# Reading a minibinder's interface with a YqcI/YcgG family protein

An arginine stands on a helix of our target, a YqcI/YcgG family protein from Bacillaceae. Its side chain offers a partner three things: a positive charge, hydrogen bond donors and a stretch of hydrocarbon to lean against. What should a 93-residue minibinder present to it and to the surface around it? Every structure and binding outcome here is a computed prediction, and none comes from a laboratory measurement.

Target sequence: MSERRMYKRTDIANESAIPSWGKEAYKKWHEIVSDYHFPCHFGVQAEKADHLRYCFAEEQELSHLPEALIQFLTLSRNHPEKRHALVLFVKPGQTWNSFDDYHDYFWEVLSFLHEQDPLPWPENIPLNPDDPLWEFSFGGEPIFISGNAPIYEKHTTRNVGPCLVLIFQPRRIFQDITYETPQGKRAIDAIRRKVEAIEGMPIHPDLGAYDDEEKREWKQYMITDDNQPAIGKCPMSGRLVKKRPSTP

Starting binder: MKRFSDSSLFFFFFFGTEVAQNMAWFLFFGDNEEGKKAFREAVKELPDERVKEFVNIFYSGEDAEKLLKLILEGRIDEAAEFIKEINEREAKQ

The arginine is target Arg186, met at the start by binder Phe58, Tyr59, Asn87 and Glu90. Elsewhere, the binder's phenylalanine-rich first helix lies against largely hydrophobic target residues. Each variant is made from the best design so far, the incumbent, and compared with it.

## 1. Position 18

What happens if we change binder glutamate 18 to valine, in the second helix?

Result: Computed binding stays about level. Glu18 only brushes the target stretch from Glu47 to His51, whereas valine rests against Glu47 and His51. Elsewhere, binder Phe4 loses its backbone hydrogen bond to target Arg171, so gains and losses may cancel. The start remains the incumbent.

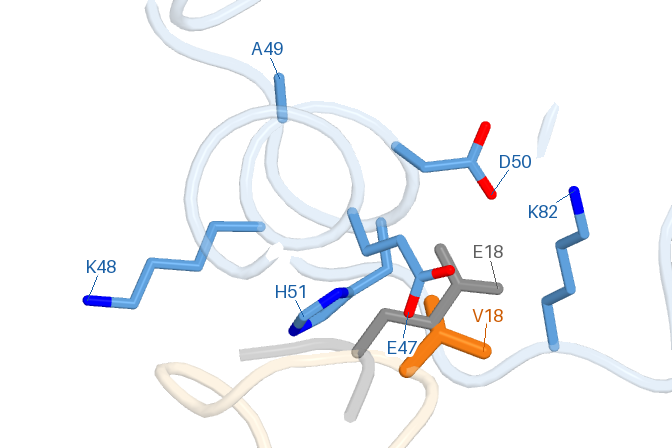
Glutamate 18 to valine, with the old side chain gray, the new one orange, and target residues including Glu47 and His51 blue. The close-ups each come from a single predicted structure, whose polar contacts are dashed; the text follows the consensus of the predictions, so the two can differ.

## 2. Positions 16, 28 and 46

How does the binder fare with glycine 16 to isoleucine in the first helix, phenylalanine 28 to tyrosine in the second, and leucine 46 to lysine in a loop?

Result: The set is predicted to be tolerated, without displacing the incumbent. Ile16 supplies a side chain that reaches target Phe38, while Lys46 gives up leucine's contact with target Phe42. The ring at position 28 moves from target Ala187 to Ile177. A hydrophobic contact gained plausibly offsets one surrendered.

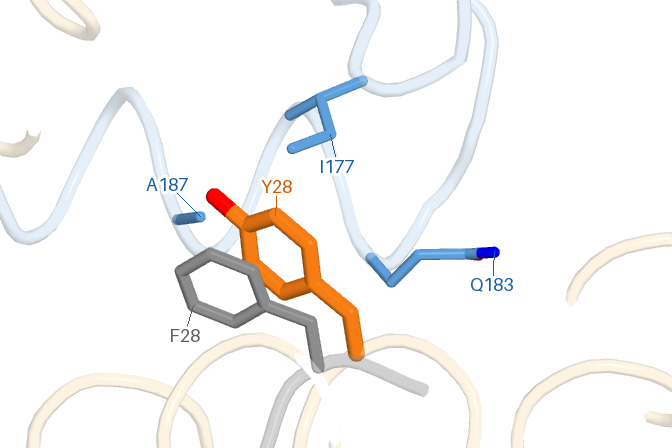
Phenylalanine 28 to tyrosine, with target Ile177, Gln183 and Ala187.

## 3. Position 11

What follows from changing phenylalanine 11 to isoleucine in the binder's first helix?

Result: Predicted affinity hardly moves, and Phe11 stays. Its ring touches target Tyr36, Thr157, Lys194, Val195 and Ile198. With the smaller isoleucine, the binder resettles and this position meets Ile191 and Val195. An aliphatic side chain apparently serves this greasy patch about as well as an aromatic one.

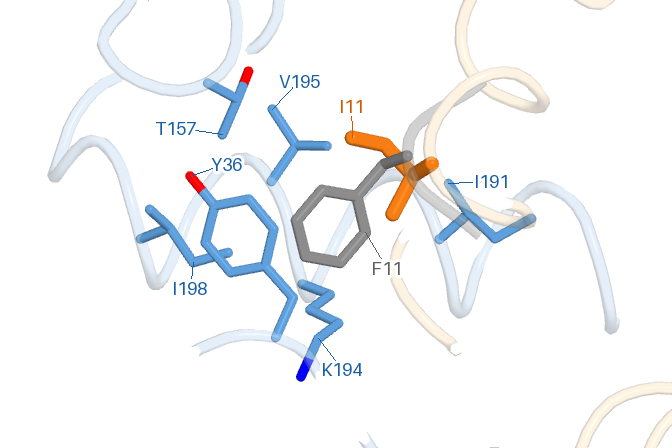
Phenylalanine 11 to isoleucine, with target Tyr36, Ile191, Val195 and their neighbours.

## 4. Positions 13, 53 and 87

Take binder phenylalanine 13 to leucine, glutamate 53 to aspartate and asparagine 87 to aspartate, in the first, fourth and sixth helices. Which way does the prediction go?

Result: Computed binding goes down, and the variant is dropped. In the incumbent, Phe13 lies against target Arg83 and Phe174, Asn87 touches target Gln183 and hydrogen bonds to Arg186, and Glu53 has no lasting partner. The variant cannot be placed reliably, so its contacts are unknown. Disturbing position 13 or 87 is a reasonable suspicion, but neither is isolated.

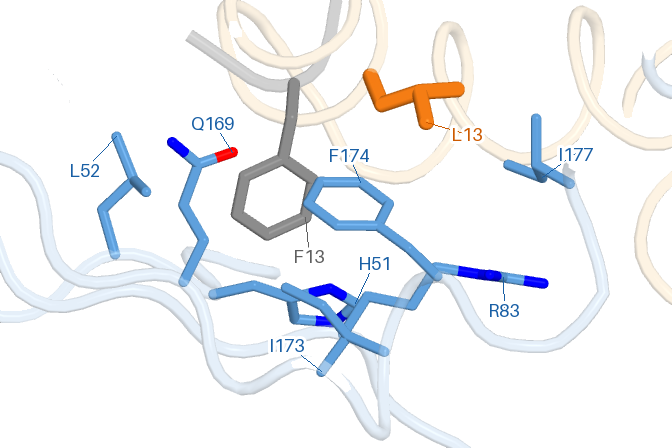
Phenylalanine 13 to leucine, with target residues including Arg83 and Phe174.

## 5. Positions 17, 50 and 58

What about threonine 17 to aspartate in a binder loop, with arginine 50 to leucine and phenylalanine 58 to leucine in the fourth helix?

Result: This variant is expected to be a weaker binder, so the incumbent stands. Thr17 only grazes target Cys40 and Glu47, as Arg50 does target His41, while Phe58 leans on target Arg186 and Ala190. Losing that broad ring may be costly, as may an acid near Glu47. No trustworthy bound arrangement emerges to test either idea.

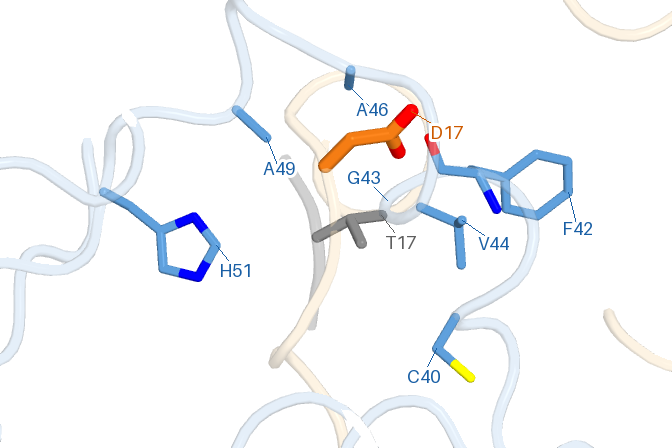
Threonine 17 to aspartate, with target Cys40, Phe42, Ala46 and nearby residues.

## 6. Positions 18, 21 and 25

Suppose the binder's second helix takes glutamate 18 to lysine, glutamine 21 to tryptophan and tryptophan 25 to tyrosine. What do you expect?

Result: The variant scores alongside the incumbent and is not kept. Lys18 forms a backbone hydrogen bond with target Glu47. Position 21, formerly just skimming target His51, now lays a tryptophan against Arg83. Position 25 leaves target Arg83 and Ile177 to hydrogen bond with Asp176. In the repositioned binder, one tryptophan effectively replaces another at Arg83, which may explain the draw.

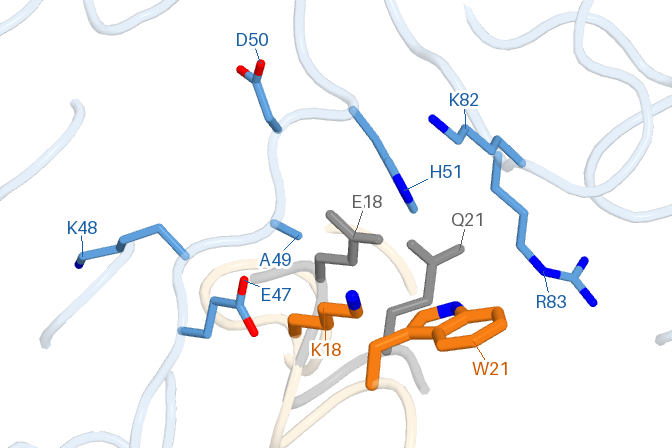
Glutamate 18 to lysine and glutamine 21 to tryptophan, with target residues including Glu47, His51 and Arg83.

## 7. Positions 3, 18 and 45

What comes of arginine 3 to asparagine in the binder's opening loop, glutamate 18 to histidine in its second helix and glutamate 45 to histidine in its third?

Result: Predicted affinity is essentially unchanged, and the incumbent holds. Arg3 forms a salt bridge with target Glu135 but sits near the like charge of target Arg171. Asparagine gives up both attraction and repulsion, perhaps an even trade, and hydrogen bonds to the target backbone from Pro132 to Trp134. His18 settles on target Ala49, while His45 loses a faint contact with Phe42.

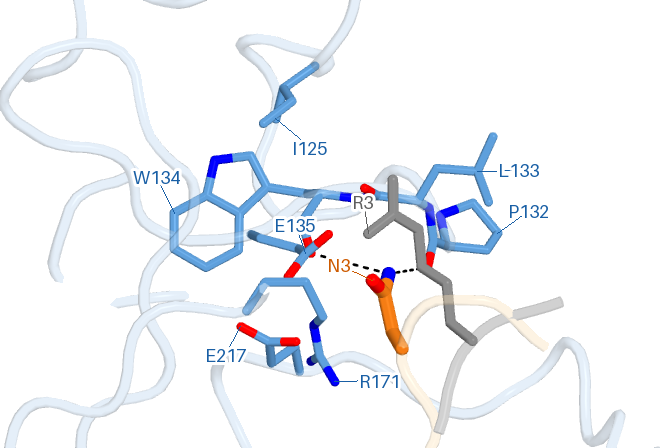
Arginine 3 to asparagine, with target residues including Pro132 to Glu135 and Arg171.

## 8. Positions 2, 19 and 53

Now consider binder lysine 2 to tryptophan in the opening loop, valine 19 to leucine in the second helix and glutamate 53 to glutamine in the fourth. Where does this land?

Result: Computed binding holds steady, and nothing is carried forward. The binder moves, and position 2 exchanges target Glu180 for Arg171, whose flat charged group can suit an aromatic ring. Leu19 loses valine's contacts with target Phe42 and Glu47, possibly offsetting that. Position 53 remains without a partner.

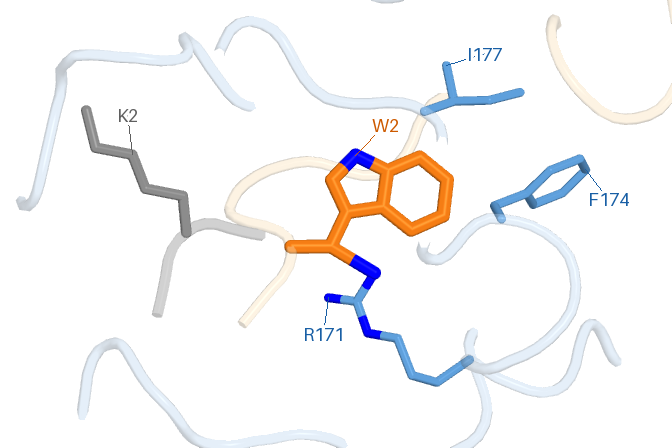
Lysine 2 to tryptophan, with the old binder overlaid on the new pose beside target Arg171, Phe174 and Ile177.

## 9. Positions 3, 17 and 25

How does the binder respond to arginine 3 to tyrosine and threonine 17 to asparagine, both in loops, with tryptophan 25 to glutamate in the second helix?

Result: Predicted affinity increases, and this variant becomes the incumbent. Trp25 rests on target Arg83 and Ile177, whereas Glu25 answers the charge of Arg83 with a salt bridge. Tyr3 gives up the bridge to target Glu135 and lies against Arg171 and Tyr210, putting a neutral ring where positive charges were close. Asn17 finds no consistent partner.

Better matching of the two target arginines is a plausible reason, although relieving the repulsion brings no net gain in variant 7. The binder also changes its seating, and no single substitution can take the credit.

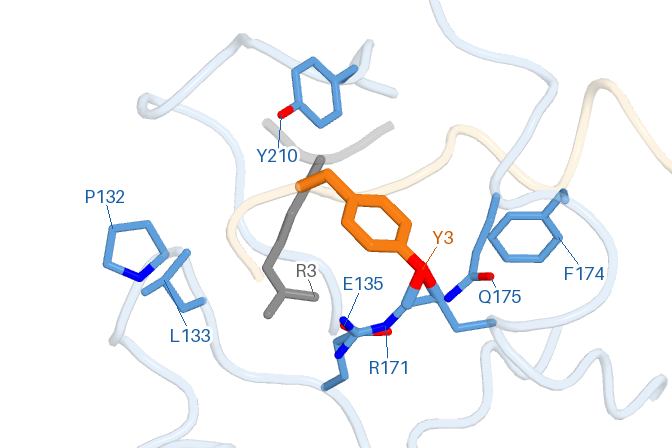
Arginine 3 to tyrosine, with target residues including Glu135, Arg171 and Tyr210.

## 10. Position 12

What does phenylalanine 12 to leucine do in the binder's first helix?

Result: It is predicted to be tolerated, but is not adopted. In the present incumbent, Phe12 touches target Tyr36 and Thr157 and makes a backbone hydrogen bond to His37. Leucine meets target Trp29 instead, and this alternative hydrophobic partner seems to suffice.

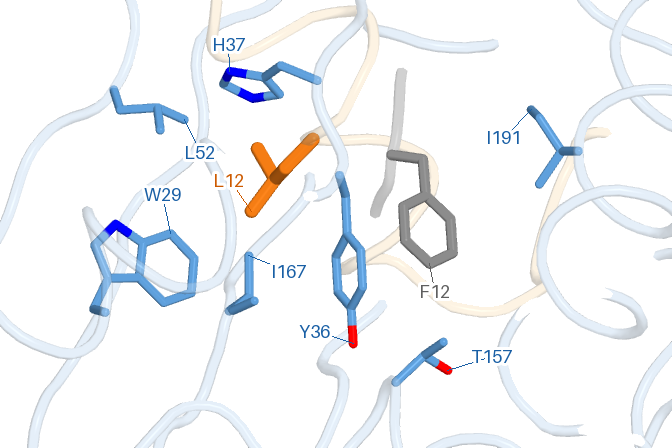
Phenylalanine 12 to leucine, with target residues including Trp29, Tyr36, His37 and Thr157.

## 11. Position 13

And next door in that helix, what if we change phenylalanine 13 to glutamine?

Result: The two designs score about equally, and the incumbent stays. Phe13 now contacts target Ile191. With glutamine the binder rearranges, and the new residue touches target Ile167 and hydrogen bonds to Asn148 and the backbone of Thr157. Satisfying a polar group in this way may compensate for the missing ring.

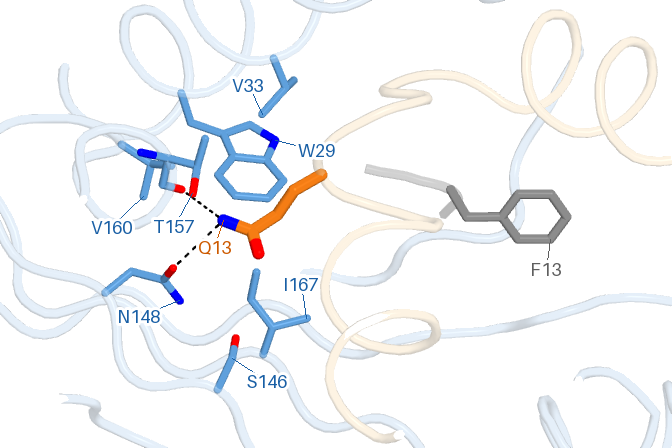
Phenylalanine 13 to glutamine, with the old binder overlaid on the new pose near target Asn148, Thr157 and Ile167.

## 12. Position 1

What is the effect of methionine 1 to histidine, at the binder's amino terminus?

Result: Computed binding is much the same, so Met1 is retained. Methionine has only a glancing contact with target Arg171, and histidine has none that persists, suggesting that the terminus contributes little. Far along the chain, binder Ile57 gains a backbone hydrogen bond to target Arg193, without evident benefit.

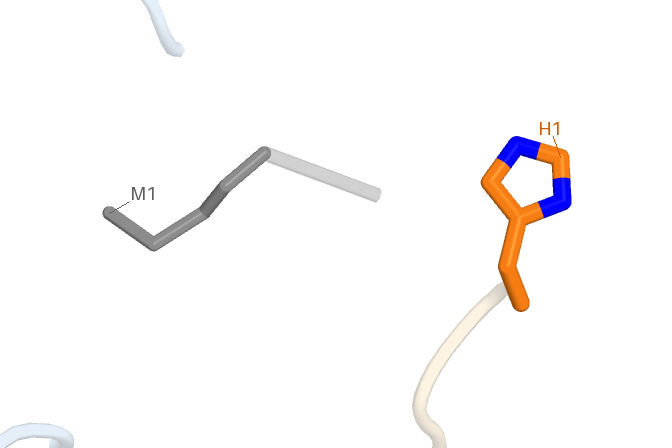
Methionine 1 to histidine, with no target residue near enough to draw.

## 13. Position 28

What would you predict for phenylalanine 28 to leucine, in the binder's second helix?

Result: Computed binding goes up by a large margin, making this the incumbent. Phenylalanine reaches only target Ala187. Leucine keeps that contact and adds Gln183 and Arg186. Its compact, branched side chain probably fits against this target helix better than a rigid ring, consistent with tyrosine bringing no net gain in variant 2.

The hydrogen bond from binder Ile57 to target Arg193 also appears, but variant 12 has it without improving, so local fit is the likelier explanation.

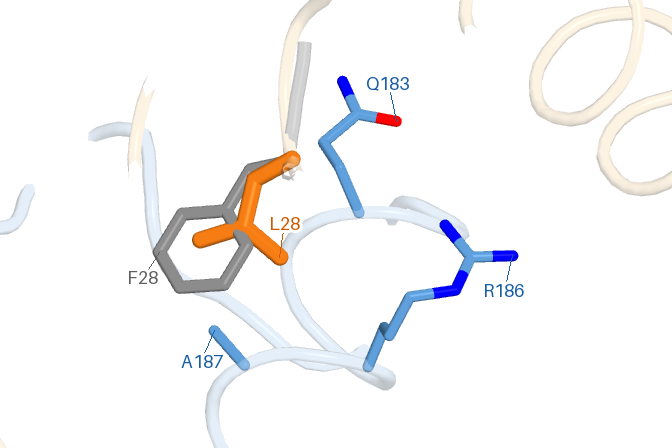
Phenylalanine 28 to leucine, with target Gln183, Arg186 and Ala187.

## 14. Position 13

How does phenylalanine 13 to arginine play out in the binder's first helix?

Result: Predicted affinity shows no clear change, and Phe13 remains. As the binder readjusts, the position leaves target Ile191 and, like glutamine, hydrogen bonds to Asn148 and the Thr157 backbone. Its own backbone bonds to target His37. The nearby positive charge of target Arg158 may offset these gains.

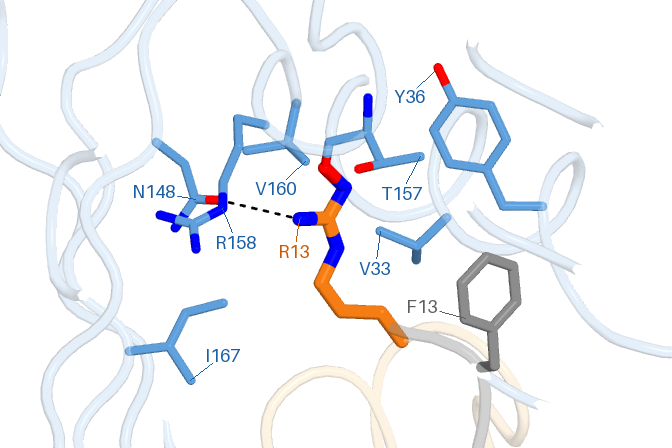
Phenylalanine 13 to arginine, with target residues including Asn148, Thr157 and Arg158.

## What does this target want?

The best design is variant 13, which scores far above the start. It carries arginine 3 to tyrosine, threonine 17 to asparagine, tryptophan 25 to glutamate and phenylalanine 28 to leucine, and its interface is predicted with confidence.

Final binder: MKYFSDSSLFFFFFFGNEVAQNMAEFLLFGDNEEGKKAFREAVKELPDERVKEFVNIFYSGEDAEKLLKLILEGRIDEAAEFIKEINEREAKQ

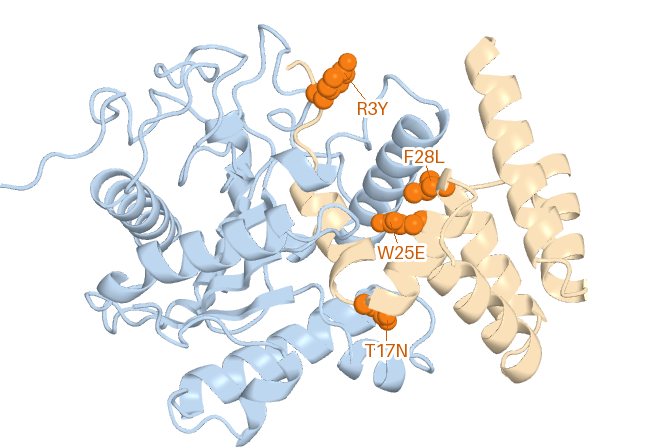
The whole final complex, with the target pale blue, the binder pale orange and side chains that differ from the start as orange spheres.

The predictions favor a close fit around target Arg186. Leucine at binder position 28 has the strongest evidence, alongside the rings of Phe58 and Tyr59, a hydrogen bond from Asn87 and a salt bridge from Glu90. As a group, they also favor glutamate at 25 facing target Arg83, tyrosine at 3 and asparagine at 17. In the final complex, Tyr3 touches target Thr178 and shares a backbone hydrogen bond with Tyr210, while Asn17 meets target Ala46.

Hydrophobic side chains carry much of the remaining modelled interface: binder Val19, Met23, Ala42 and Leu46 surround target Phe42, and binder Leu9 and Phe13 cover target Ile191. Binder positions 1, 11, 12, 13 and 18 each accept other side chains with little predicted change.

The predictions argue against an aromatic ring at 28. They also counsel caution with leucine at 58 or aspartate at 87: neither is tested alone, but both variants with lower computed binding alter a partner of target Arg186.